Client: Which surface of the target, a STAS domain-containing protein from Mycobacteriaceae, does this nanobody cover?

Target: MSLATGFPTDEPALPRERVRFATTTSARASVMIVTADGELDAANALSLGKHVEGELESASRLVVDLRGLEFFGVQGFSILHRINVMCSRYSVNWVVLAGTEVDRVLRVCDPDGGLPVANSMEAAVATVTRPPRSHLRLVTSR

Starting nanobody: EVQLVESGGGLVQAGGSLRLSCVASGITVSSNMLAWYRQPPGNERDWVATIFKGLIEYADSVKGRFTVSRDNAKNTLYLQMNSLEPEDTATYYCWDDFTWIWGQGTLVTVSS

Consultant: Mainly two helical stretches, around target Val74 and Val108, and neighboring loops. Numbering is sequential along each chain, not an antibody scheme. All structures and binding effects here are predictions, not measurements.

Client: The first trial makes M33S and T50W in the binder. Met33 lies against target Val74, Phe77 and Ser78; Thr50 touches Val74 and hydrogen-bonds to Gln75. What happens?

Consultant: The modelled interface deteriorates sharply, leaving no reliable pose. Serine may leave a gap, while tryptophan may crowd Gln75.

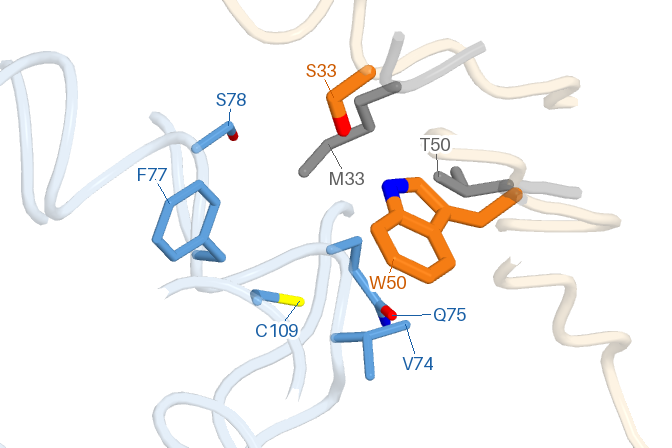
T50W and M33S near target Val74, Gln75 and Phe77, with old side chains gray, new ones orange and target residues blue. Throughout, dashed lines are the polar contacts of just the one model drawn; the text follows the consensus of the predictions, so the two can differ.

Client: What about K53N, L55I and E57T in CDR2? Lys53 grazes target Val108, Cys109 and Pro111; Leu55 covers Val74, Val105 and Val108; Glu57 meets Gly73 and hydrogen-bonds to Val74's backbone.

Consultant: Far inferior by the score, with the placement uncertain. Threonine may be too short to make that backbone bond.

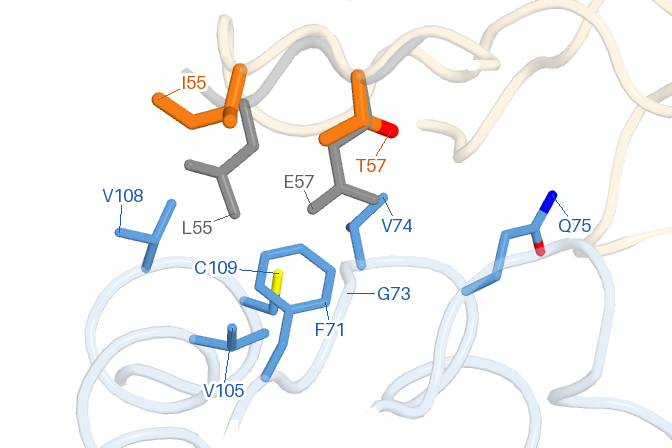
E57T and L55I near target Gly73, Val74 and Val108.

Client: And F52Y with D97N? Phe52 rests on target Val74, Phe77 and Cys109, while Asp97 in CDR3 hydrogen-bonds to Ser78.

Consultant: The modelled interface improves, and this becomes the running best. Tyr52 keeps those contacts. Asn97 retains Ser78 and adds hydrogen bonds to Gln75 and, through backbone, Arg82. An amide both donates and accepts, which may help, though neither mutation is isolated.

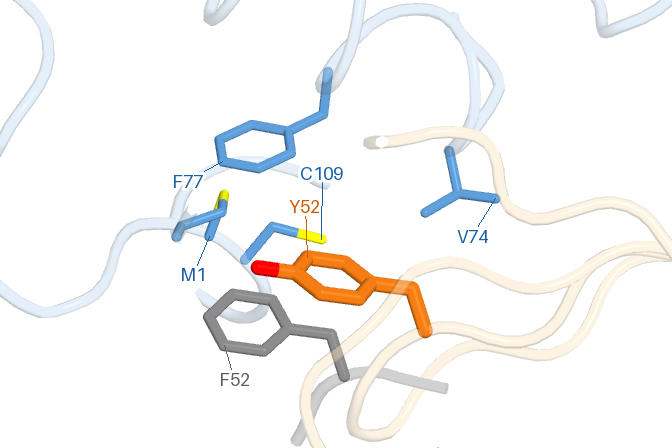
F52Y near target Val74, Phe77 and Cys109.

Client: From there, N97L and T99S? Asn97 makes those bonds, and Thr99 brushes target Ala4.

Consultant: That is expected to reduce affinity. Leu97 touches Gln75 and Ser78 without bonding, the likely cost, and Ser99 has no stable partner. Binder Met33 gains Phe77 and Trp100 gains Leu46, but Tyr52 loses Val74.

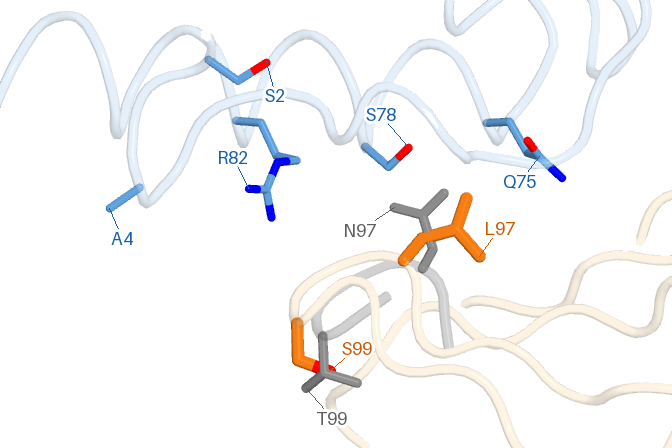
N97L and T99S near target Ala4, Gln75 and Ser78.

Client: How about Y52H and G54R? Tyr52 sits on target Val74, Phe77 and Cys109; Gly54 just reaches Val108.

Consultant: The pair is much inferior by the score, and no pose is convincing. Both add polarity beside nonpolar side chains, probably a poor match.

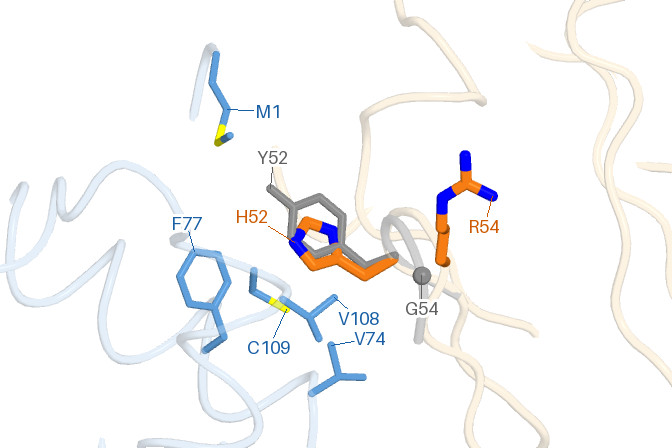
Y52H and G54R near target Phe77, Val108 and Cys109.

Client: G54L with L55F? Gly54 skims target Val108, and Leu55 spans Val74, Val105 and Val108.

Consultant: The modelled interface deteriorates. Leu54 settles against Val108, and Phe55 adds Cys109 to leucine's partners, so the contacts don't explain the loss.

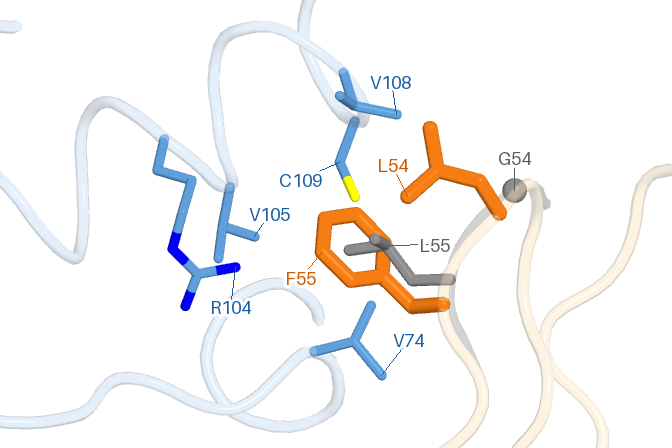
L55F and G54L near target Val105, Val108 and Cys109.

Client: Y52N and F98Q? Tyr52 covers target Val74, Phe77 and Cys109. Phe98 touches Met1 and Leu3, and bonds backbone to backbone with Ala4.

Consultant: Affinity is expected to fall steeply, and the binder finds no dependable position. Replacing two rings with amides probably sacrifices hydrophobic burial.

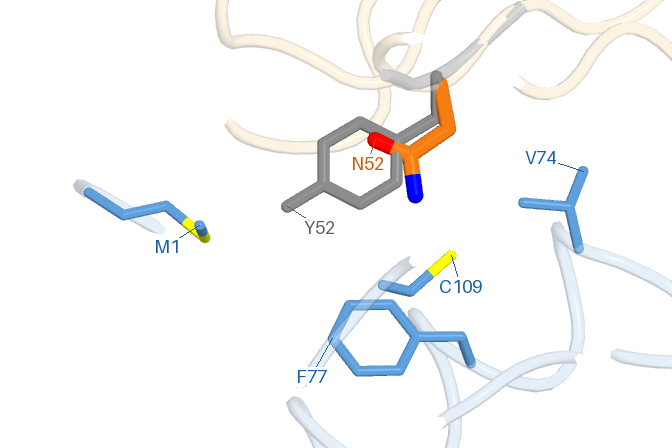
Y52N near target Val74, Phe77 and Cys109.

Client: N32Q and G54T? Asn32 in CDR1 has no lasting contact, and Gly54 grazes target Val108.

Consultant: This is superior by the score and becomes the running best. Gln32 stays free and Thr54 only grazes Val108, but binder Lys53 now leans on that valine. A subtle loop shift may be responsible.

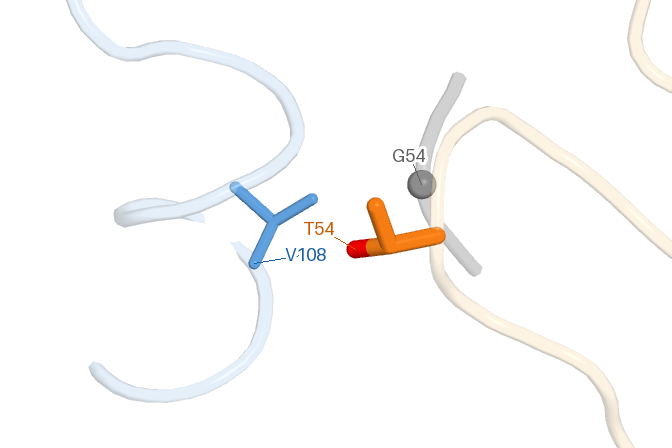
G54T near target Val108.

Client: On that design, Y52M and L55S? Both old residues touch target Val74; Tyr52 also meets Phe77 and Cys109, and Leu55 meets Val108.

Consultant: The modelled interface deteriorates severely, with no trustworthy pose. Losing the ring and shrinking leucine likely uncovers the hydrophobic patch.

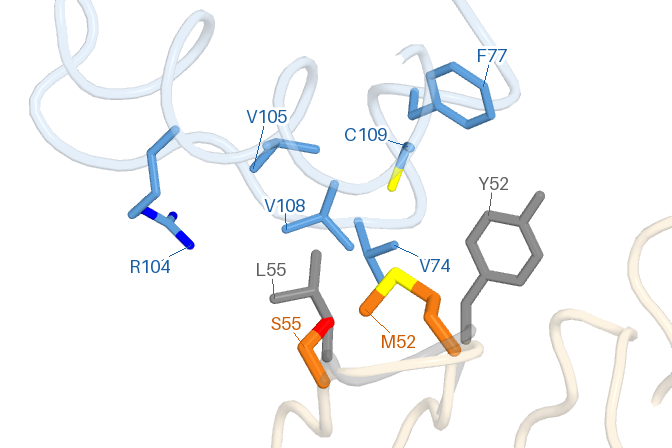
Y52M and L55S near target Val74, Phe77 and Val108.

Client: T50Y, Y52M and N97Y? Thr50 and Asn97 hydrogen-bond to target Gln75, Asn97 also to Ser78 and Arg82, and Tyr52 adjoins Phe77.

Consultant: Far inferior by the score, and the binding mode is unresolved. Two tyrosines may overfill the space around Gln75, though position 52 also loses its ring.

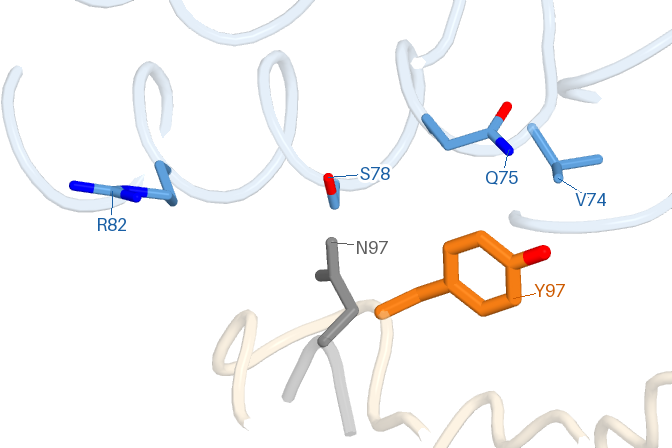
N97Y near target Gln75, Ser78 and Arg82.

Client: A35Y, T54M and W95S? Ala35 and Trp95 lightly touch target Gln75, as Thr54 does Val108.

Consultant: These are expected to reduce affinity greatly; no clear pose emerges. Such light contacts explain little, but the large size changes at 35 and 95 may disturb the nanobody's own packing.

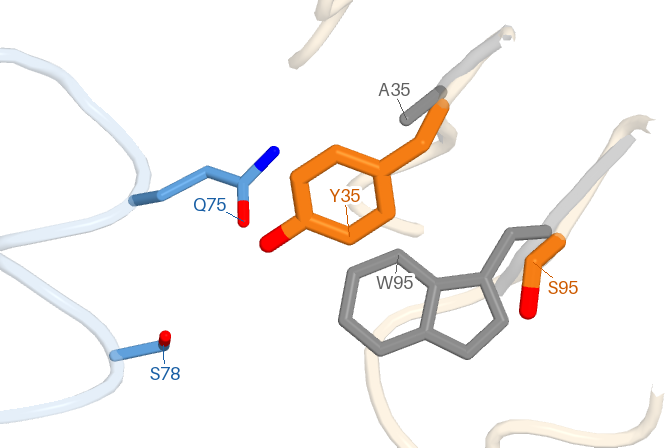
A35Y and W95S near target Gln75 and Ser78.

Client: T50L and Y52F? Thr50 touches target Val74 and bonds to Gln75; Tyr52 meets Val74, Phe77 and Cys109.

Consultant: The modelled interface deteriorates markedly, and its geometry is uncertain. Phe52 made those contacts in the starting design, so suspicion falls on Leu50, which lacks threonine's hydroxyl.

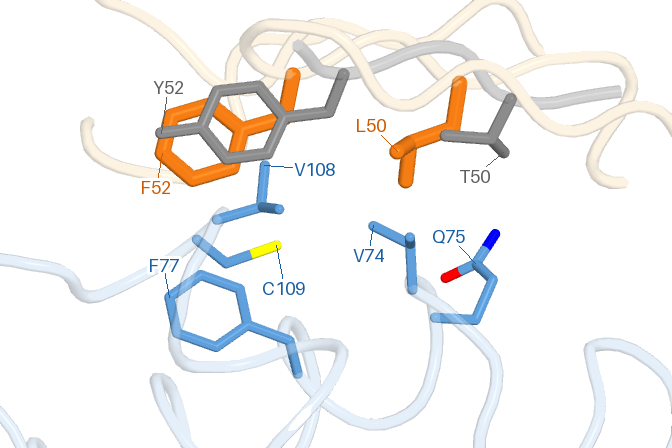
Y52F and T50L near target Val74, Gln75 and Phe77.

Client: L55F with F98S? Leu55 lies on target Val74 and Val108, while Phe98 now only brushes Ser78 and Arg82.

Consultant: Much inferior by the score, without a credible pose. Phe55 stayed docked earlier, so losing Phe98, perhaps a support for CDR3, seems the likelier cause.

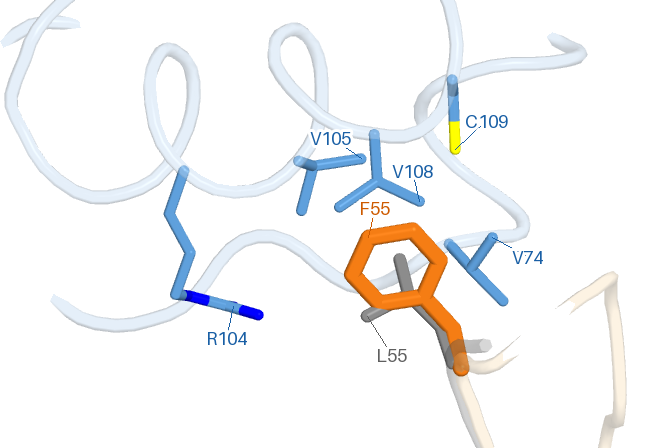
L55F near target Val74, Val105 and Val108.

Client: M33H and F98T? Met33 now contacts target Val74, Gln75 and Ser78, and Phe98 skims Ser78 and Arg82.

Consultant: A large drop in affinity is expected, with the placement in doubt. Histidine may fit less readily than flexible methionine, and Phe98 is again removed.

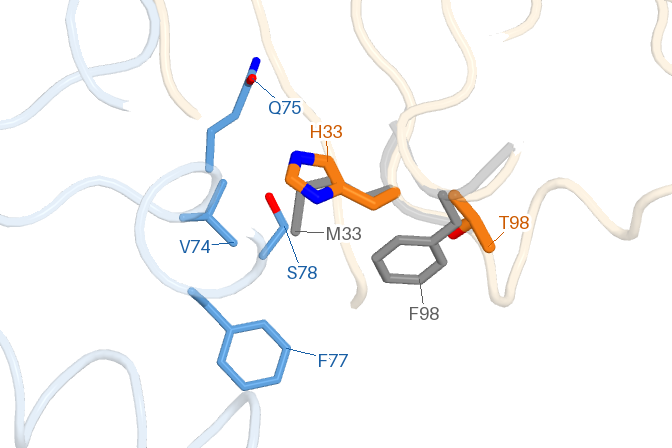
M33H and F98T near target Val74, Gln75 and Ser78.

Client: L55W and E57L? Leu55 covers target Val74 and Val108; Glu57 touches Gly73 and bonds to Val74's backbone.

Consultant: The modelled interface deteriorates drastically and has no settled pose. Leucine's side chain cannot make that bond, and tryptophan may be oversized.

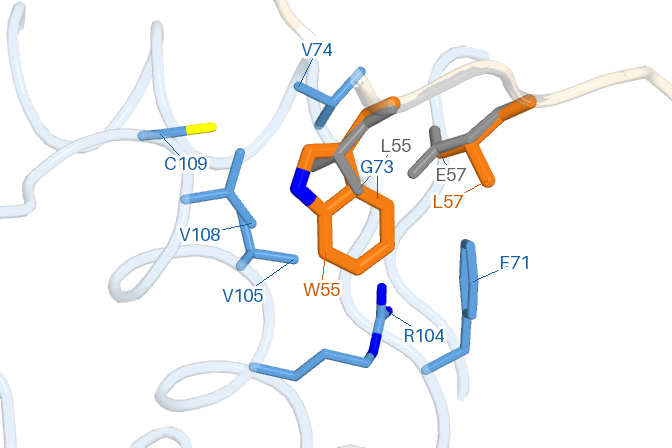
L55W and E57L near target Gly73, Val74 and Val108.

Client: A35G, Y52G and L55Y? Ala35 grazes target Gln75, Tyr52 meets Val74, Phe77 and Cys109, and Leu55 meets Val74 and Val108.

Consultant: By the score, greatly inferior, with no reliable docking. Glycine at 52 probably leaves a cavity, obscuring any effect of Tyr55.

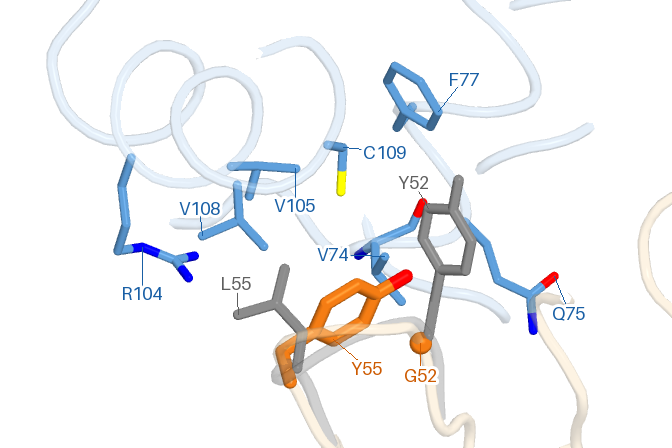
L55Y and Y52G near target Val74, Phe77 and Val108.

Client: M33V, A35T and L55I? Met33 and Leu55 flank target Val74, and Ala35 just reaches Gln75.

Consultant: They are expected to reduce affinity sharply, and the pose is indeterminate. All three replacements branch near the backbone, which may restrict their fit.

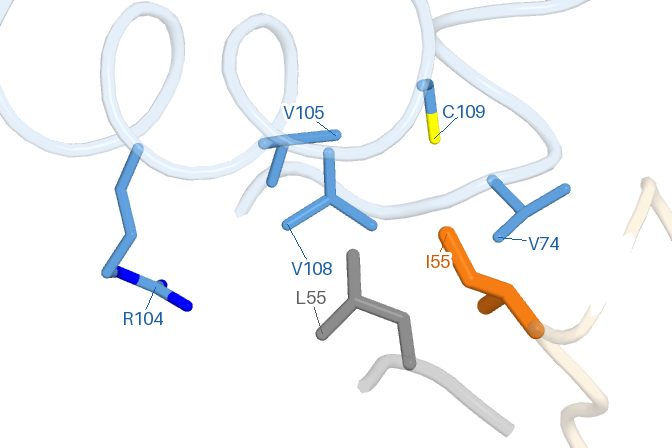
L55I near target Val74, Val105 and Val108.

Client: L55F, T99L and W100D? Leu55 rests on target Val74 and Val108, Thr99 has no steady partner, and Trp100 lies against Arg82.

Consultant: This is expected to enhance affinity and becomes the running best. Phe55 adds Val105 and Cys109, while Leu99 and Asp100 make no lasting contact. Framework Trp47 gains target Asp41 and Ala43; Thr50 loses Val74, and Asn97 its Gln75 bond. Broader hydrophobic coverage may help, but Phe55 also appeared in two losing trials, so its contribution is uncertain.

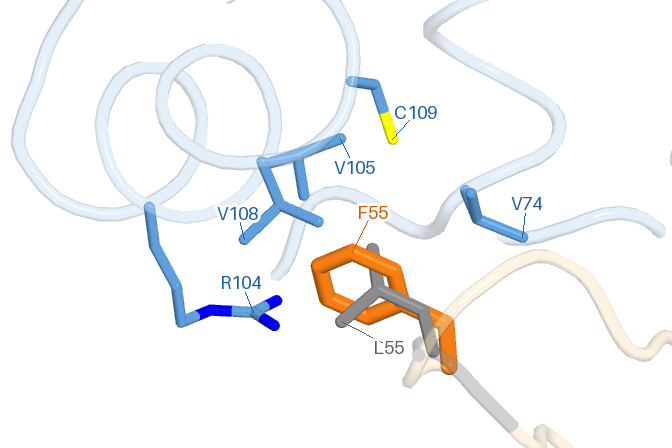
L55F near target Val74, Val105, Val108 and Cys109.

Client: Which design is best overall?

Consultant: That one, carrying N32Q, F52Y, G54T, L55F, D97N, T99L and W100D. It is far superior to the start by the score, with a confidently predicted interface.

Final nanobody: EVQLVESGGGLVQAGGSLRLSCVASGITVSSQMLAWYRQPPGNERDWVATIYKTFIEYADSVKGRFTVSRDNAKNTLYLQMNSLEPEDTATYYCWDNFLDIWGQGTLVTVSS

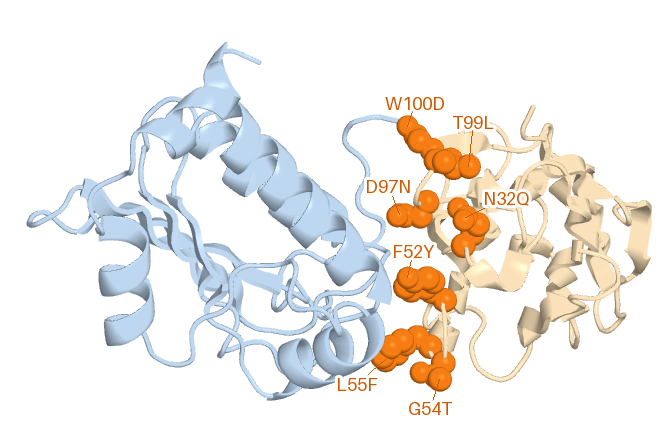
The final complex, target pale blue and binder pale orange, with side chains that differ from the start as orange spheres.

Client: So what does this target want from a binder?

Consultant: The predictions favor hydrophobic cover over target Val74, Phe77, Val105, Val108 and Cys109: methionine at binder position 33, tyrosine or phenylalanine at 52, and phenylalanine or leucine at 55, with Lys53 alongside. Polar partners complete the site: binder Thr50 and Tyr37 for Gln75, Asn97 for Ser78, and Glu57 for Val74's backbone. Binder Trp47 covers the target's Asp41 to Ala43 loop.

They disfavor bulk at 50, losing the rings at 52 or 98, and giving up the side-chain hydrogen bonds at 57 or 97. Since mutations always came in groups, each single-position preference remains an inference.